# A nanobody against a Dasania marina glutaredoxin domain-containing protein

The target is a glutaredoxin domain-containing protein from Dasania marina.

Target sequence: MTRPFKNLTPGNKMTEISIYGRADCPFCVKAVTLSKAKGYDYTFFNIIENNLTMDDLKKIIGRDVSTVPQIYKDKDYIGGYSEFEKTEIDSNS

Starting nanobody, numbered sequentially along the chain: QVQLVESGGGLVQAGGSLRLSCAASGSISSFNLIGWYRQAPGKQRELVAAIIIDGSPSYADSVKGRFTLSRDNAKNTVYLQMNSLKPEDTAVYYCNVFSRRSYWGQGTQVTVSS

Folding the sequences together gives this model.
């Protein structure tokens, strides 16, 4: 019937943090580490493994950005690590 | 799990058109990134067109103005309309969907003859 968990909360959605970046980027590692520490449901998109240049990522995001990581909460753009670190992520409210 | 099936490839004369389709087993409205890549013989796979979440489509410079990415959420299908085809567009075209991980189709061959 439903996907595991959370279909009984208001709204039928599952919160996910999506991190776009490189595995050896220090701020990308920090973003993953922060997500683990906070217990966020997160997914890492490795741009190197998918043959994306930074220019490709900039075009896909549609914003004037030149660094990684680039981070989304579900469909909402958060920004880079500095913005992510400061953001209160609603894991249950 | 997501399964992707591409279709619509084939042989076409330069200047012609093809429409590629990518049928997904999961809802494409729940994906973070949807895209088309291509790989020509002896070259690395390259991005052709992509759309992130609810954003507008983006395109590689080499195809801008000629290719159009679209999607039909009701049919759970992504399309690549390819117009004004050139021999250098010859490649295997792959549909890619990212939702928690990347999913790839098997690819469809596009061959543009002069």
């Amino acid at each position: 019937m439903t996907r595991p968990f959370k279909n009984l909360t208001p709204g039928n959605k599952m919160t996910e943090i999506s991190i776009y970046g490189r595995a050896d980027c220090p701020f990308c590692v920090k973003a993953v580490t922060l997500s683990k520490a906070k217990g966020y449901d997160y997914t890492f998109f490795n741009i190197i493994e998918n043959n994306l240049t930074m220019d490709d990522l900039k075009k896909i995001i549609g914003r004037d950005v030149s660094t990684v990581p680039q981070i989304y909460k579900d469909k909402d753009y958060i920004g880079g690590y500095s913005e992510f670190e400061k953001t209160e992520i609603d894991s249950n409210s | 799990q997501v399964q992707l099936v591409e279709s619509g490839g084939g042989l076409v004369q330069a200047g012609g058109s093809l429409r590629l389709s990518c049928a997904a087993s999961g809802s494409i409205s729940s994906f973070n990134l949807i895209g088309w890549y291509r790989q020509a013989p002896g070259k690395q796979r390259e991005l052709v067109a992509a759309i992130i979440i609810d954003g507008s489509p983006s395109y590689a410079d080499s195809v801008k103005g000629r290719f159009t990415l679209s999607r039909d959420n009701a049919k759970n299908t992504v399309y690549l309309q390819m117009n004004s085809l050139k021999p250098e567009d010859t490649a295997v075209y792959y549909c890619n969907v990212f939702s928690r991980r990347s999913y790839w189709g098997q690819g469809t061959q596009v061959t543009v003859s002069s």

All structures and binding effects described here are computed, and none has been measured.

## The loops over the target's aromatic strands

The binder with F98Q is predicted to underperform the starting design. In CDR3, F98 lies against the target's strand residues T43, F44 and F45. The glutamine candidate cannot be docked reliably, and a polar amide is probably a poor substitute for a ring on this surface.

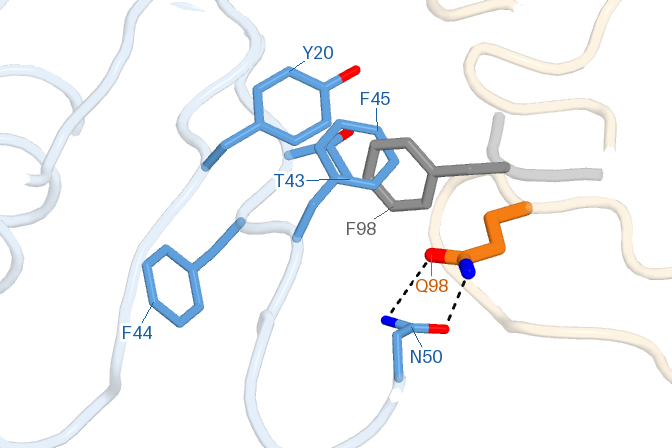
F98Q near target T43, F44 and F45, with the old side chain gray, the new one orange and target residues blue. These views use one predicted model apiece and draw its polar contacts as dashes; the description keeps to bonds found in a majority of the models.

After N32S+I52D, the binder is expected to bind far more loosely. Its N32 hydrogen-bonds to target S18, while I52 nestles among target Y20, I60 and Y72. No dependable complex emerges. Burying a carboxylate in that hydrophobic patch is my main suspect, though the two mutations are not separated.

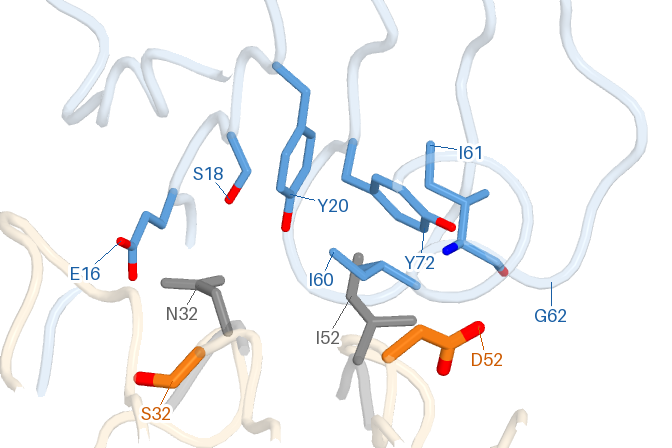
N32S+I52D beside target S18, Y20, I60 and Y72.

The L33Q+F98K variant shows much poorer predicted binding. In CDR1, L33 touches target F45 and I60, so both mutations put polar groups where hydrophobic ones cover F45. That could explain why the model finds no convincing placement.

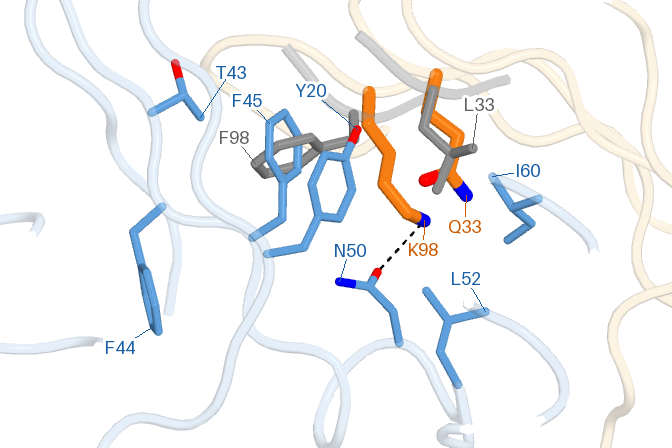
L33Q+F98K around target T43, F45 and I60.

The binder with I53M is predicted to outbind the running best by a wide margin, and the mutation carries forward. In CDR2, isoleucine contacts target Y72, D74 and K75. Methionine trades D74 for Y20, suggesting that a longer, flexible chain reaches both tyrosines. Elsewhere, binder R100 gains a hydrogen bond to target T43, while N32 loses its bond to target S18.

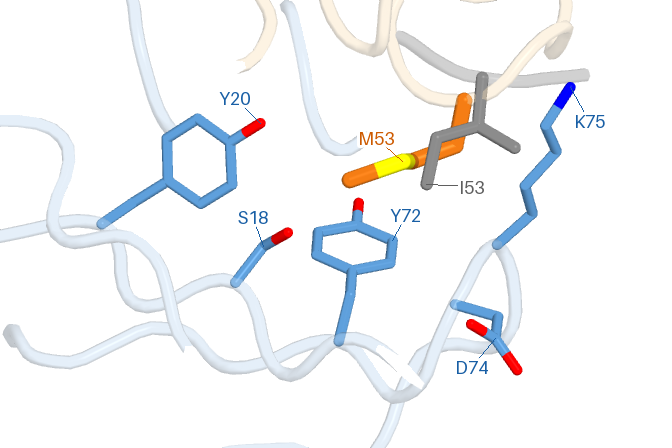
I53M among target Y20, Y72, D74 and K75.

## The hydrophobic patch and its polar rim

After S29M+S102I, the binder is expected to hold on far more weakly. Its S29 only grazes target K75, but S102 hydrogen-bonds to target N50, which an isoleucine side chain cannot do. With no trustworthy structure for the pair, that explanation remains tentative.

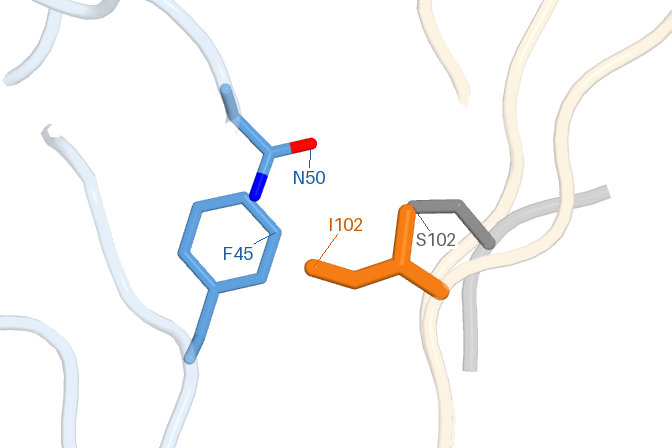
S102I next to target F45 and N50.

The I52V variant shows far poorer computed binding. Valine still meets target Y20, I60 and Y72, but the nanobody shifts. Its M53 leaves target Y20 and R100 loses the bond to target T43, although N32 regains target S18. One methylene group apparently helps set how the whole binder sits.

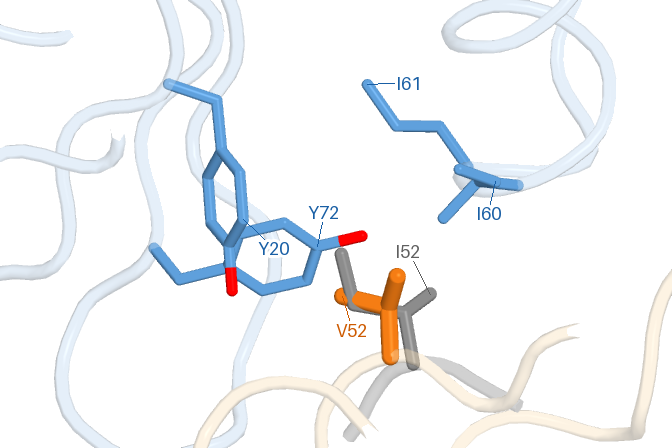
I52V against target Y20, I60, I61 and Y72.

The binder with N32V+R100Q is predicted to fall far short of the running best. Its N32 only brushes target E16, S18 and Y20, whereas R100 forms a salt bridge with target D41 and a hydrogen bond with T43. This candidate has no well-defined docking. Losing the salt bridge may outweigh any relief from the nearby positive charge of target R3.

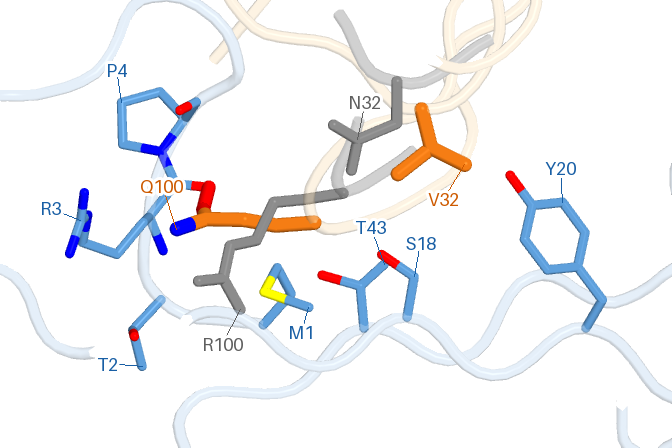
N32V+R100Q near target R3, S18, Y20 and T43.

After G55K, the binder is expected to bind about as before, so glycine stays. G55 has no consistent partner, and lysine merely skims target K75, which suggests a position on the fringe of the interface.

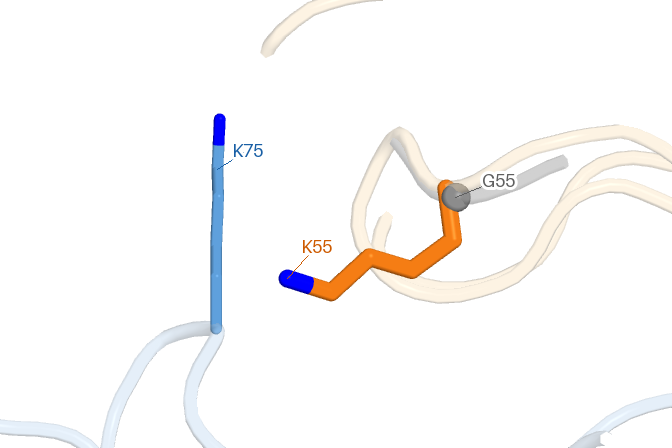
G55K beside target K75.

The S102A variant shows much poorer predicted binding. Removing the hydroxyl reduces the hydrogen bond with target N50 to a glancing contact. Binder R100 also loses its bond to target T43, while N32 recovers target S18. This single mutation argues that the small serine helps anchor CDR3.

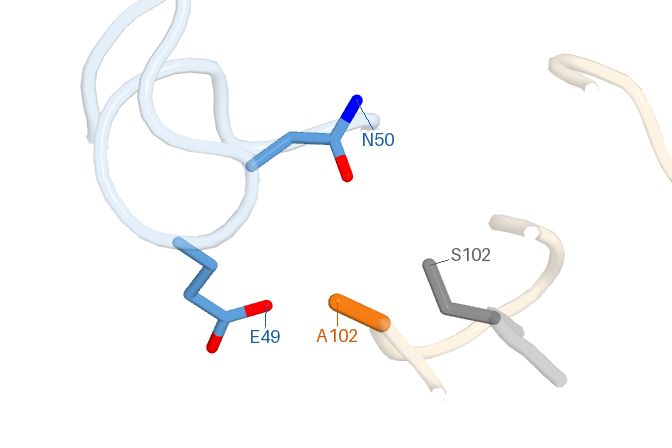
S102A near target E49 and N50.

The binder with F98K+S102P is modelled as far weaker than the running best. It gives up the ring on target T43 and F45 along with the hydroxyl that bonds to target N50, and cannot be placed with confidence. Proline may also strain the loop.

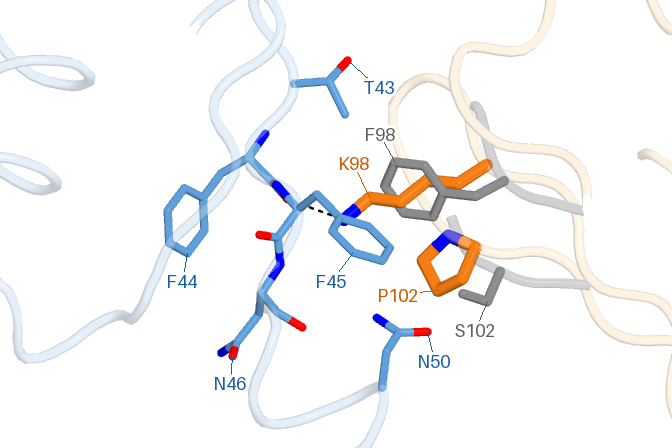
F98K+S102P along target T43, F45 and N50.

After M53N+R100S, the binder is expected to bind much more loosely. Asparagine keeps target K75 and bonds to the backbone of D74, but loses methionine's contacts with Y20 and Y72. Serine gives up the salt bridge to target D41 and hardly reaches T43. A new contact between binder F98 and target Y20 evidently does not make up for these losses.

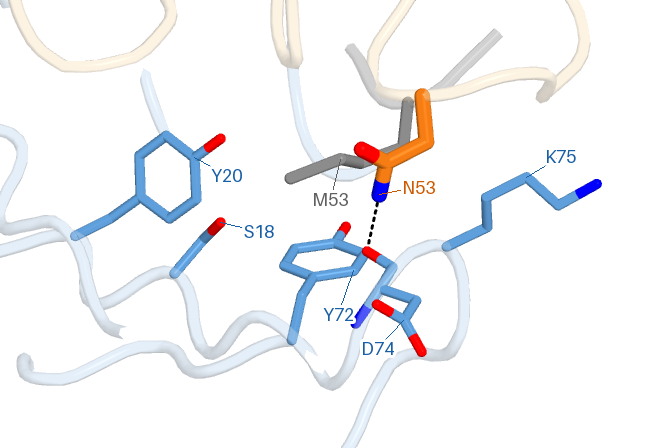
M53N among target Y20, Y72, D74 and K75.

The I52D+S58R variant shows far poorer computed binding. Aspartate again replaces the isoleucine facing target Y20, I60 and Y72, and arginine brings a positive charge where S58 rests on target K59. Either could be unfavorable, but the docking is too uncertain to say which.

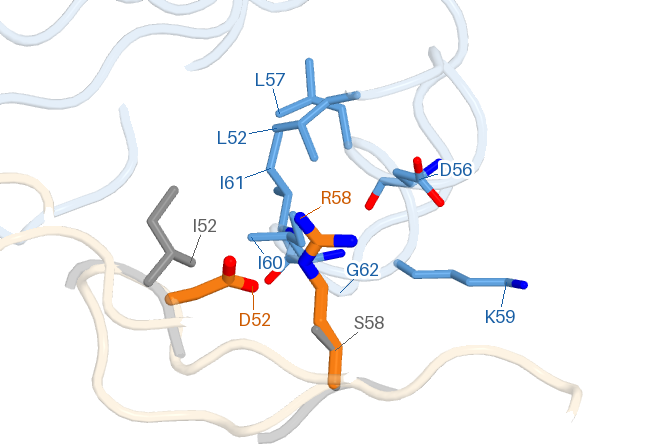
I52D+S58R laid onto the earlier design's pose, near target D56, K59 and I60.

## CDR2 at the target's K75 loop, and the contacts around target N50

The binder with I52V+D54T is predicted to trail the running best badly. Valine shortens the side chain on the hydrophobic patch, and threonine removes the salt bridge from D54 to target K75. No reliable complex results. Since I52V is costly alone, this says little about threonine.

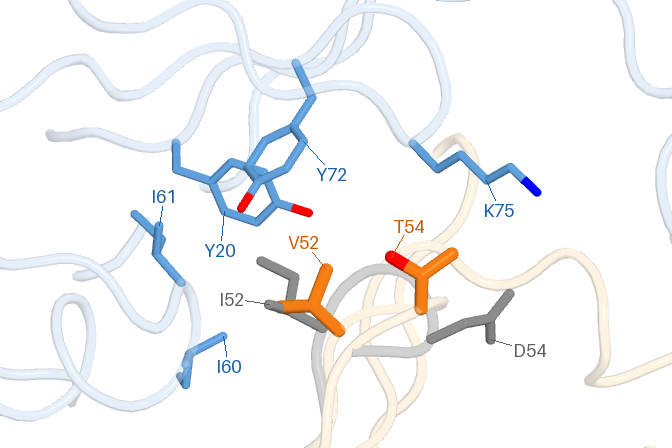
I52V+D54T near target Y20, I60, Y72 and K75.

After L33F+D54R, the binder is expected to bind more tightly, and both mutations carry forward. In the running best, L33 rests only on target F45, whereas phenylalanine spans F45, L52 and I60. Arginine stays against target K75 but switches the salt bridge to D76. The binder's framework Y37 also gains packing and hydrogen bonds with target N50. Fuller hydrophobic coverage and the new charge pairing may both contribute.

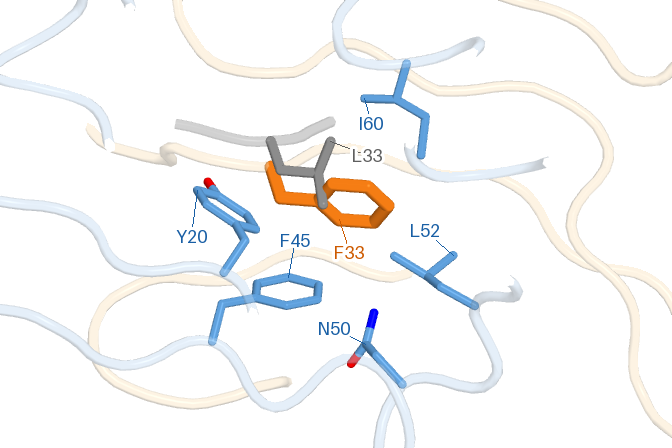
L33F against target F45, L52 and I60.

The I52V+R54D variant shows much poorer predicted binding. Valine keeps target I60 but loses Y20 and Y72. The restored aspartate forfeits the bridge to target D76 and scarcely meets K75. Among other changes, binder M53 again comes off target Y20, as it does with I52V alone.

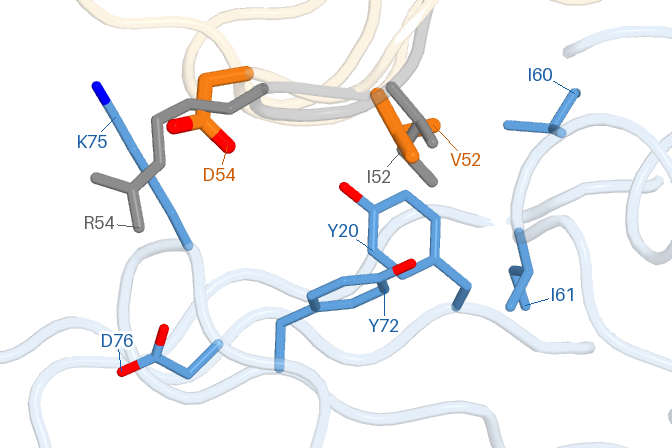
I52V+R54D beside target Y20, I60, Y72, K75 and D76.

The binder with M53E+N96L is predicted to outbind the running best, and takes its place. Glutamate preserves methionine's packing on target Y20, Y72 and K75, while adding hydrogen bonds to S18 and Y20 and a salt bridge to K75. Leucine swaps a hydrogen bond with target N50 for packing.

Binder F31, N32 and R54 also gain hydrogen bonds, while Y37 and R100 each lose one and F98 leaves target T43. Glutamate seems to combine reach with a well-matched polar tip, but its share of the gain cannot be separated from leucine's.

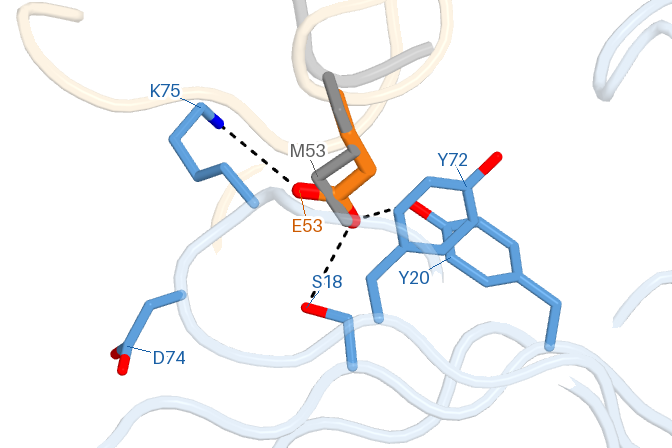
M53E among target S18, Y20, Y72 and K75.

After S30D+F31W, the binder is expected to bind much as before, and neither mutation is kept. Position 30 still only grazes target K75, and position 31 bonds to it through the backbone, which probably explains the tolerance. Binder F98 regains target T43 without evident benefit.

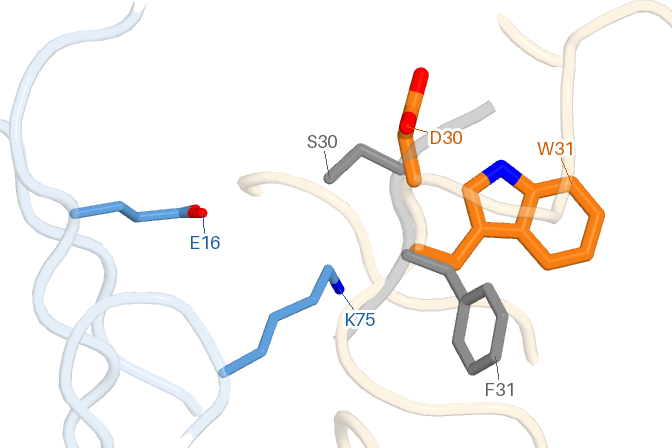
S30D+F31W near target E16 and K75.

The R54K variant shows essentially unchanged predicted binding, so arginine stays. Lysine retains the packing on target K75 and the salt bridge to D76. It lacks the hydrogen bond to the target's D74 backbone, which therefore looks dispensable.

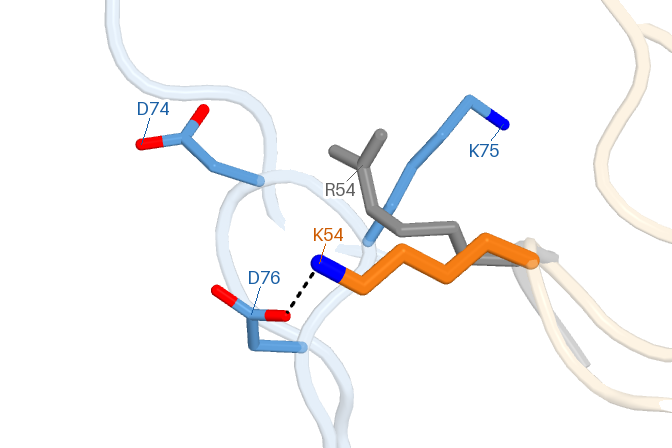
R54K beside target D74, K75 and D76.

## The whole interface

The best design overall carries L33F+I53E+D54R+N96L and is predicted to bind far better than the start, with a confidently modelled interface.

Final sequence: QVQLVESGGGLVQAGGSLRLSCAASGSISSFNFIGWYRQAPGKQRELVAAIIERGSPSYADSVKGRFTLSRDNAKNTVYLQMNSLKPEDTAVYYCLVFSRRSYWGQGTQVTVSS

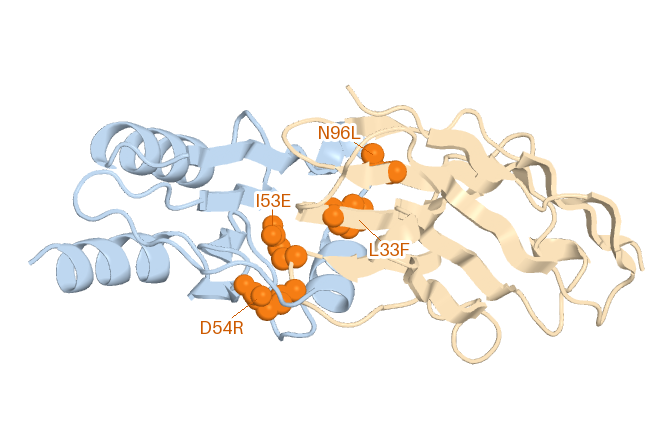
The final complex, with the target pale blue, the binder pale orange and the side chains that differ from the start as orange spheres.

The predictions favor a hydrophobic center on the binder: isoleucine at 52 against target Y20, I60 and Y72, and aromatic rings at 33 and 98 over target F45. Framework Y37 and L47, never varied, extend that cover across target L52.

Around this center, they favor a long side chain at binder position 53 that reaches both tyrosines, with glutamate also pairing with target K75. They favor serine at 102 for target N50, and arginine or lysine at 54 for target D76. The support for binder F33, E53, L96, a positive charge at 54, and R100 opposite target D41 comes from paired mutations and is less certain.

The changes to avoid are shortening or charging binder I52, making 33 or 98 polar, removing the S102 hydroxyl and probably neutralizing R100. The substitutions tried at binder positions 30, 31 and 55 make little predicted difference.